Side-chain requirements for a minibinder against a Burkholderiales solute-binding protein

The site posed a problem of mixed chemistry: aromatic and aliphatic side chains lay among hydroxyls, charges and exposed backbone, so a binder had to cover nonpolar surface without stranding polar groups. The target was a solute-binding protein family 3/N-terminal domain-containing protein from Burkholderiales, and the binder had 87 residues. All structures and outcomes were computed, and none was confirmed by experiment.

Target sequence: MATFSSRFQIRRKVGRLQAAFILLLASAMPWAGAAEFKVDLIQLDPWAKPNPDAALRTKEPLIGIIVDLLHEFERRSGHTTRQSLTPYARVERDLQQGDIDFTIMAWSDTRSSYAKRGTALVALEFGVMARQGISIKRYEDLKNIVTAAPRGLKVDPRFDSDSSMPKELVRDYTQAIRMAVADRKAKAVAGGLASLNHLIQQFGLAGEFGDVLVLNTSYLTVAFSKQSKQLAAEAQVNAVFKAMVDDGTAKRIFERWMFPPKN

Starting binder: MSKQEEAKEVLSSLQIQAQEQGYTLYELLLQIYNSLPEGNEEINEEIIEMMKILFEGLSKEEIKEIIKSAEDPSFKEFLEKFLKLYD

Structure prediction before any mutation:
């Protein structure tokens, strides 16, 4: 009685311990693999901003391109992000010190000492947007028109340093757009083409512009802090974002904000 | 529009450009300096408001370190004028 019962119980206990061990590992692995990443966001329309819809603000306090990218990252990975709207200067300091894990911004090699260049999420095209009816098909066409450009803005190294290309230097995109539309001194604007399009639509000026000439490209990227205590997860974070790029989700999110359907 | 609201709008536009280019804080400060129409001599109320917004949450010591790192004498002088008015 005792010998048979003990041998039966030992075999069942071993089987239950292995099943319990497997179940504990399976249950713990997704839960133990979940992390919270700290992410700073600069408040810039349409990149990131407070939700203006009071009915949604409790549930969705922030909206924008970067917010939508982070929501999709969370949905795919099972990780969470703690998002903060943060002054530009603080984002840079937090990235340098590891007080955030990552941010999403256009990459610059000047950050290589304190950040790792991660997944390229979307292409940011730079160039010239001409007024309606003006043809710009190639670089040399820019010699025949005056282009309004923000002072000190990097568009394209060749264009920026080319004194044969007529430019009217202005303070910012708003002044450039006004100079091209209201002032007879400019026939085109230079800058980030998606951001110019967004502002032109906000101003109700979409019909005033036509041909676009792309001169250069930068990339919105994941920038992981080299000082982050979660740096070991960087490759996993980038892999999730890469899947969003490869299936077109990142581009769709970007275009939904920057090139919304008319009406 | 008030001077404060104009400063926020201008700074927002410059920060969009900086985000597209991946500017560091130093490069954004240089962009602001270069966006001025002339010799960049006068610090007006609009620039003061822009710089207050940009430096929100930095200590005075952190701002001094940025100034110390500036290589161009004219740009460094610009930043130093701001720091005097920031006090």
């Amino acid at each position: 009685m005792a010998t048979f019962s003990s041998r039966f119980q030992i075999r069942r206990k071993v089987g239950r311990l292995q099943a319990a061990f497997i179940l504990l590992l399976a249950s713990a692995m997704p839960w133990a693999g979940a992390a919270e990443f700290k992410v700073d966001l600069i408040q810039l329309d349409p990149w990131a901003k407070p939700n203006p819809d009071a009915a949604l603000r409790t549930k969705e306090p922030l909206i924008g391109i970067i917010v939508d990218l982070l929501h999709e990252f969370e949905r795919r990975s099972g990780h969470t992000t703690r998002q903060s709207l943060t002054p530009y200067a603080r984002v840079e300091r937090d990235l340098q010190q590891g007080d955030i894990d990552f941010t999403i911004m256009a990459w610059s090699d000047t950050r290589s000492s304190y950040a790792k260049r991660g997944t390229a999420l979307v292409a940011l095209e730079f160039g010239v947007m001409a007024r309606q009816g003006i043809s710009i098909k190639r670089y040399e066409d820019l010699k025949n028109i005056v282009t309004a450009a923000p002072r000190g803005l990097k568009v394209d190294p060749r264009f920026d340093s080319d004194s044969s290309m007529p430019k009217e230097l202005v303070r910012d995109y708003t002044q450039a757009i006004r100079m091209a539309v209201a002032d007879r001194k400019a026939k085109a604007v230079a800058g980030g083409l998606a951001s110019l399009n967004h502002l032109i639509q906000q101003f109700g000026l979409a019909g005033e512009f036509g041909d676009v000439l792309v001169l250069n490209t930068s990339y919105l990227t994941v920038a992981f802090s080299k000082q982050s205590k979660q740096l070991a997860a960087e490759a996993q974070v980038n892999a999730v974002f890469k899947a969003m790029v490869d299936d077109g989700t990142a581009k769709r999110i970007f275009e939904r904000w920057m090139f919304p359907p008319k009406n | 529009m008030s001077k404060q609201e104009e400063a926020k709008e201008v700074l927002s536009s410059l920060q969009i450009q900086a985000q597209e280019q991946g500017y560091t804080l130093y490069e954004l400060l240089l962009q602001i300096y270069n966006s001025l129409p002339e010799g960049n001599e006068e610090i007006n109320e609009e620039i003061i408001e822009m710089m207050k917004i940009l430096f929100e949450g930095l200590s005075k010591e952190e701002i001094k370190e940025i100034i110390k790192s500036a290589e161009d004498p004219s740009f460094k002088e610009f930043l130093e004028k701001f720091l005097k008015l920031y006090d």

In the starting model, the binder's first helix lay against target L44, W47, F126 and Y173, while later helices reached target Y88, A89 and R93. Each candidate was made from the best design so far, called the working design.

The predicted affinity conferred by Q17→H + L54→Y trailed far behind that of the working design. Binder Q17 had rested against target P150, L153 and Y173, and binder L54 against target Y88. Either new ring may have fitted poorly, but no reliable bound arrangement emerged to show why.

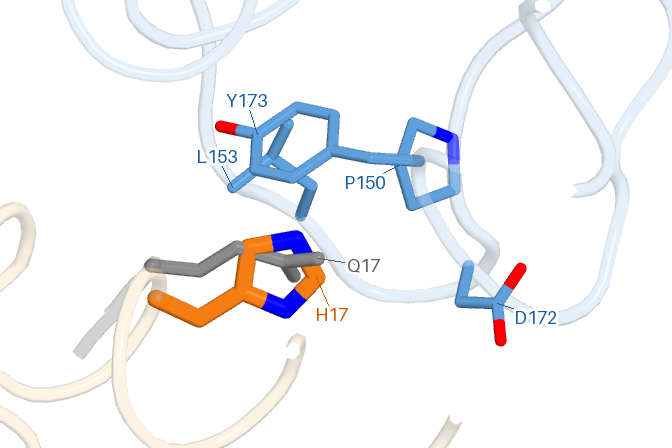
The Q17→H edit near target P150, L153, D172 and Y173, with the old side chain gray, the new one orange and target residues blue. In every panel, a dashed line is a polar contact in that particular model; the discussion ignores those that don't recur across predictions.

Carrying V10→I + E62→S, the modelled complex appeared about as stable as the working design's, and the edits were not retained. Isoleucine touched target R171 as valine had. Serine gave up the salt bridge to target R93, suggesting that this ion pair was dispensable.

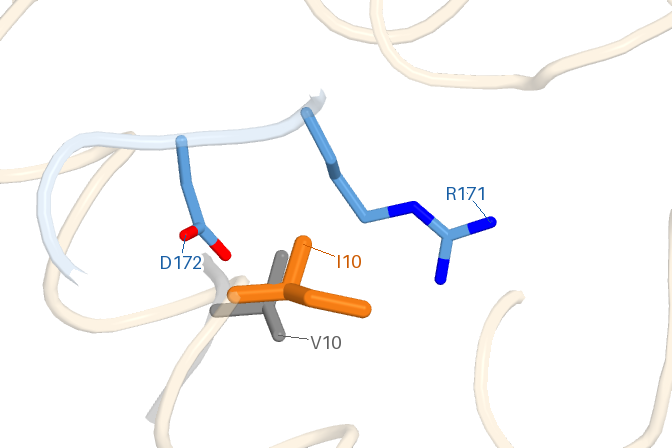
The V10→I edit beside target R171 and D172.

Q19→I + Y23→F produced tighter predicted binding, and this candidate became the working design. Isoleucine kept glutamine's contacts with target L44 and W47 and its backbone hydrogen bond to A106, and also reached I42, plausibly suiting these nonpolar neighbours better than an amide. Phenylalanine lost tyrosine's hydrogen bond to the target K154 backbone, but its own backbone still bonded to target Y88 and R111. The two contributions could not be separated.

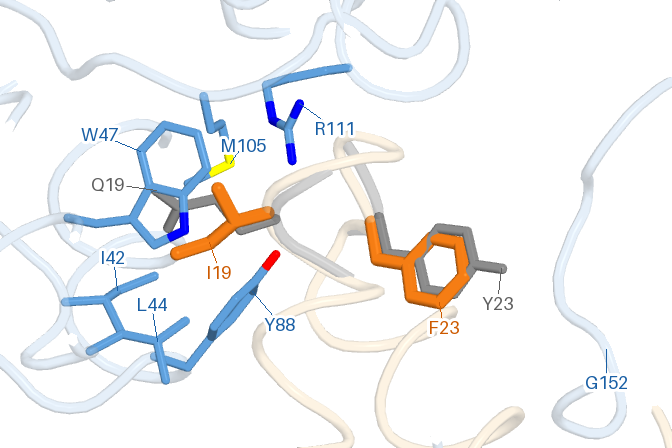
Q19→I and Y23→F among target I42, L44, W47, Y88 and R111.

S2→T + S13→N rendered the modelled binder scarcely more or less sticky, leaving the working design unchanged. Binder position 2 had no persistent contact in either form. Asparagine stayed against target D172 and added a hydrogen bond to T174, without evident benefit.

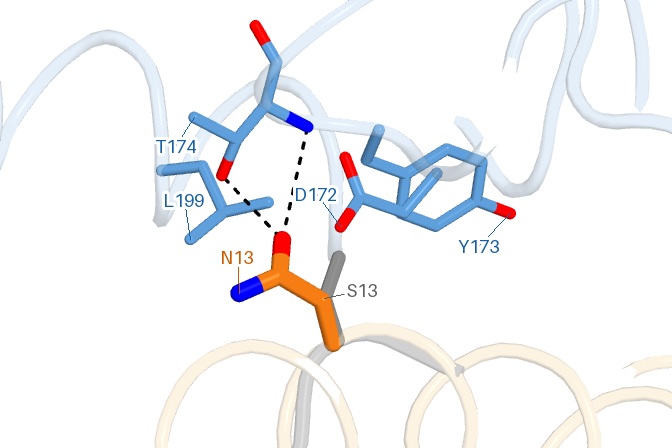
The S13→N edit near target D172, Y173 and T174.

The computed affinity with L14→Y + E20→M fell far below the working design's. Binder E20 had hydrogen-bonded to target Y173 and S195. Methionine kept contact with target F126 and added W47 and L124, but could not replace those bonds, a likely cost. Tyrosine meanwhile exchanged leucine's contact with target R171 for a glancing one with R151.

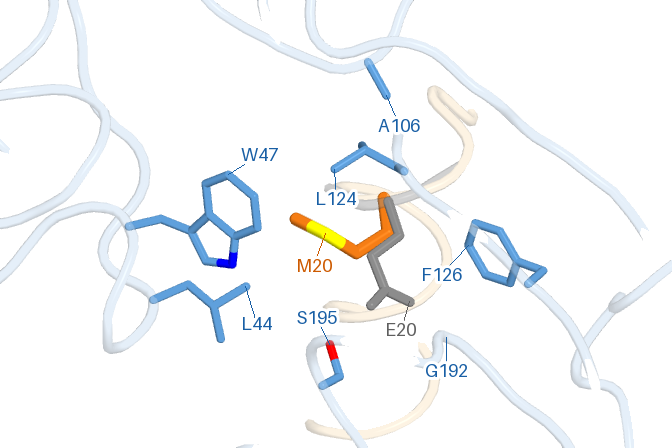
The E20→M edit among target W47, L124, F126 and S195.

With A18→Y + E65→R, the complex was predicted to be less stable. Alanine had touched only target Y88; tyrosine also reached I42, M105 and E92, hydrogen-bonding to the last. However, binder Q17 and E20 lost their contacts with target Y173, as though the ring had displaced the helix. Binder position 65 stayed clear of the target.

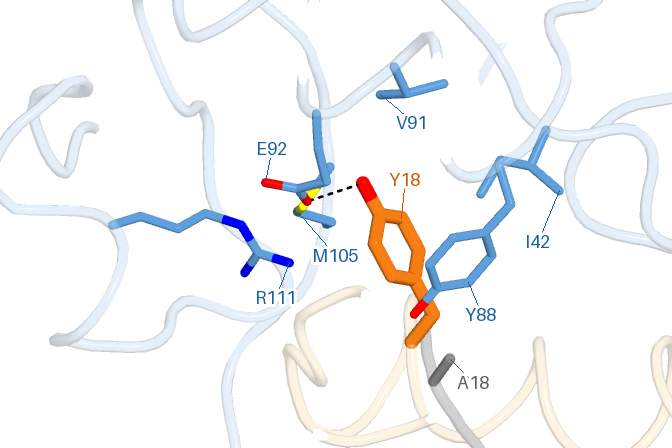
The A18→Y edit among target I42, Y88, E92 and M105.

I19→Y + L28→K gave looser predicted binding. Tyrosine extended to target M105 and L220 and bonded to the I104 backbone, but isoleucine's backbone bond to target A106 vanished, suggesting that depth came at the expense of alignment. Lysine still lay on target Y88, though it brought a charge where leucine had offered only hydrocarbon.

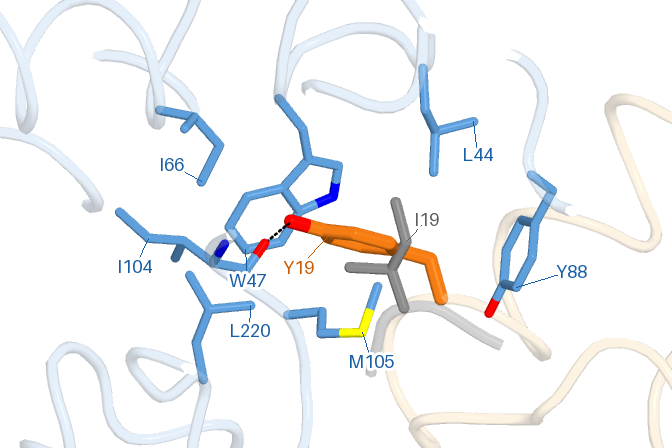
The I19→Y edit near target L44, W47, I104, M105 and L220.

E20→R + I53→V made the binder far less sticky in the prediction. No dependable placement was found, so the new contacts were unknown. Binder I53 had only grazed target P87, making arginine the likelier cause: it replaced a hydrogen-bond acceptor facing target Y173 and S195 with a longer, positive donor.

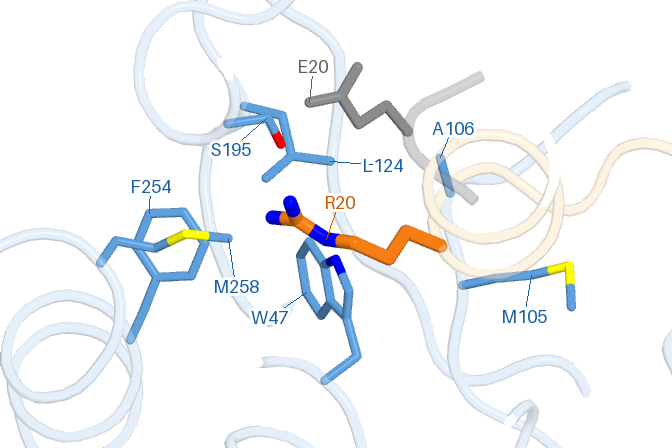
The E20→R edit, laid onto the earlier design's pose, near target W47, L124 and S195.

The expected affinity of E20→P + L36→M trailed the working design's. Proline merely brushed the target residues around it, forfeited glutamate's hydrogen bonds and may have distorted the helix. Methionine lost leucine's faint contact with target R151. Like methionine and arginine at binder position 20, proline lacked a carboxylate for the target's hydroxyls.

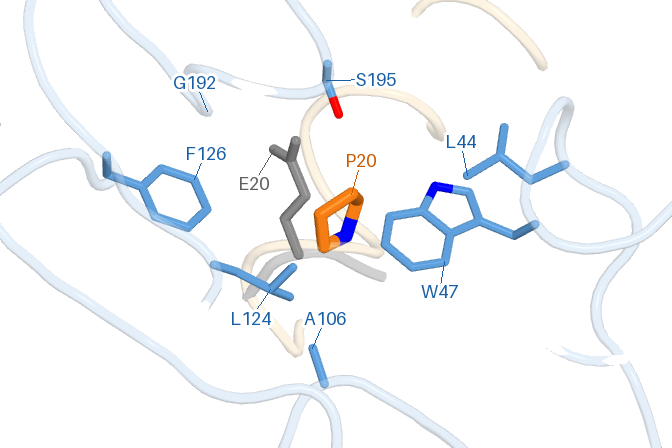
The E20→P edit among target W47, L124, F126 and S195.

Carrying E27→S + L28→V, the predicted complex appeared far less stable. Serine lost glutamate's hydrogen bond to target T110, presumably for lack of reach. Valine still touched target Y88, but is shorter than leucine and less suited to a helix. Binder Q15 also parted from target L44 and Y88.

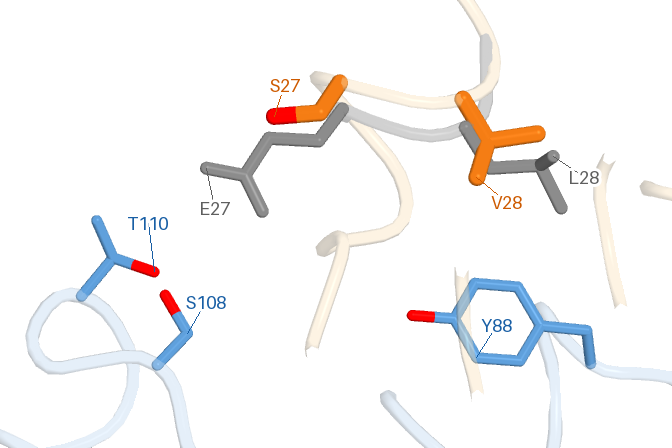
E27→S and L28→V near target Y88, S108 and T110.

S13→N + L25→A produced tighter computed binding, and both edits entered the working design. Asparagine again bonded to target T174. Alanine kept leucine's contact with target A89 but not E92, and binder L54 gained a backbone hydrogen bond to target A89. Since S13→N had appeared neutral alongside S2→T, the gain probably came from alanine, perhaps by allowing a closer approach.

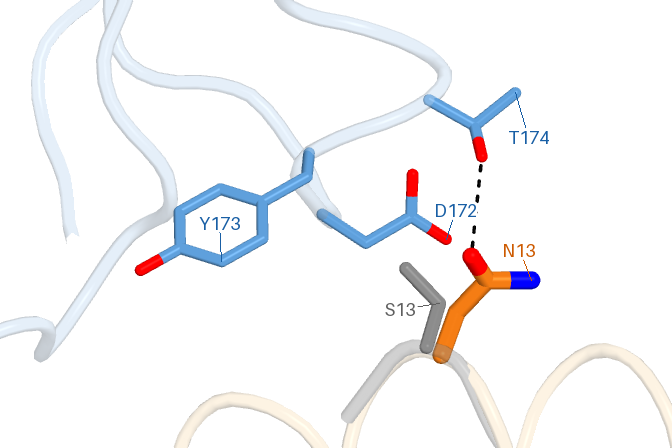
The S13→N edit beside target D172, Y173 and T174.

T24→D + L79→V rendered the modelled binder stickier, and both were carried forward. Threonine had only skimmed the target, whereas aspartate hydrogen-bonded to target T110 and may have been favored by the positive R111 nearby. Binder E27 gained a bond to target S108, and binder Q15 one to the target Q43 backbone. Position 79 made no lasting contact, although an indirect effect remained possible.

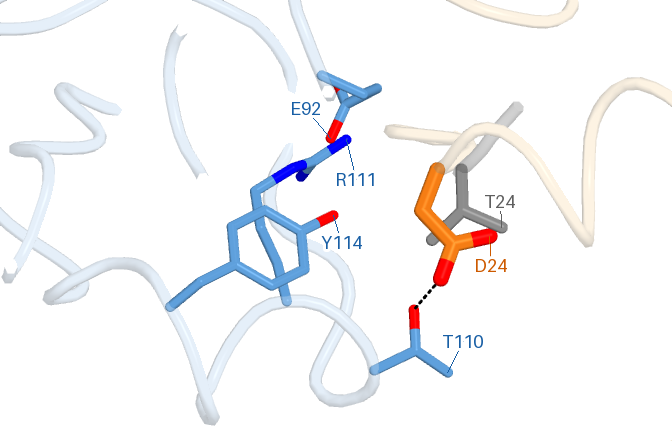
The T24→D edit near target E92, T110, R111 and Y114.

The predicted affinity conferred by D24→N + L28→F was far below the working design's. Asparagine kept the bond to target T110 and added contacts with Y88 and E92, while phenylalanine remained on Y88, so local contacts did not explain the loss. Removal of the charge or added bulk may have shifted the binder, whose N13 lost its bonds to the target Y173 and T174 backbone.

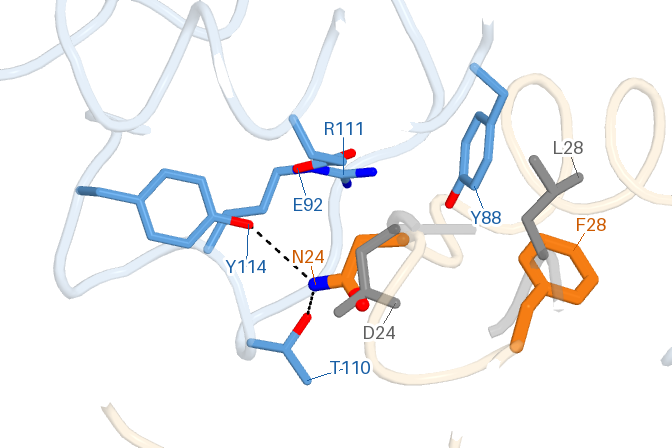
D24→N and L28→F near target Y88, E92, T110 and R111.

With E27→T + E62→K, the computed complex appeared far less stable. Threonine lost glutamate's bonds to target S108 and T110, echoing serine at this position. Lysine replaced the salt bridge to target R93 with a marginal contact at Q96. Because E62→S had been tolerated, the shortened residue 27 or repulsion from target R93 seemed likelier causes than the missing bridge.

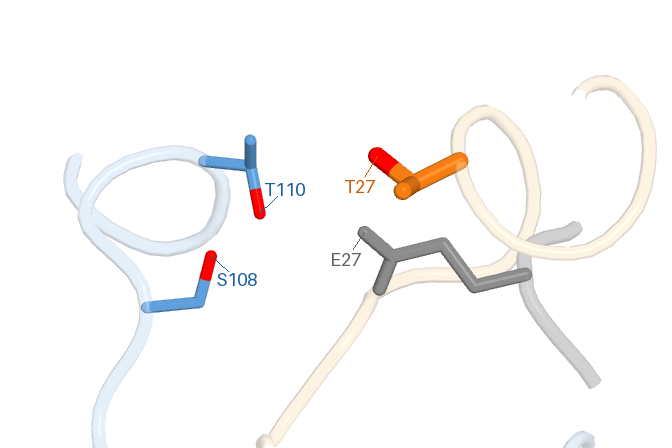
The E27→T edit beside target S108 and T110.

The best design overall carried S13→N + Q19→I + Y23→F + T24→D + L25→A + L79→V. Its predicted binding far exceeded that of the starting binder, and its interface was modelled with confidence.

Final binder: MSKQEEAKEVLSNLQIQAIEQGFDAYELLLQIYNSLPEGNEEINEEIIEMMKILFEGLSKEEIKEIIKSAEDPSFKEFVEKFLKLYD

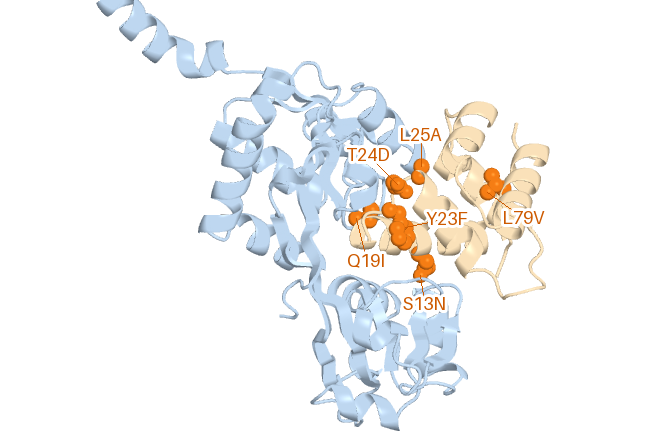
The whole final complex, with the target pale blue, the binder pale orange and side chains that differ from the start as orange spheres.

Within the limits of paired edits, the predictions favored an interface centred on binder positions 17 to 28. They favored isoleucine at 19 against target I42, L44 and W47, with its backbone bonded to A106, and phenylalanine at 23. Carboxylates suited the target's hydroxyls: binder E20 for Y173 and S195, D24 for T110, and E27 for S108 and T110. Alanine was preferred at binder 18 and 25, leucine at 28 against target Y88, and glutamine at 17 against target P150, L153 and Y173. The predictions argued against removing those carboxylates, introducing rings at 17, 18, 19 or 28, shortening or charging 28, and possibly placing a positive charge near target R93. Added contacts alone did not ensure better predicted binding when existing hydrogen bonds were lost.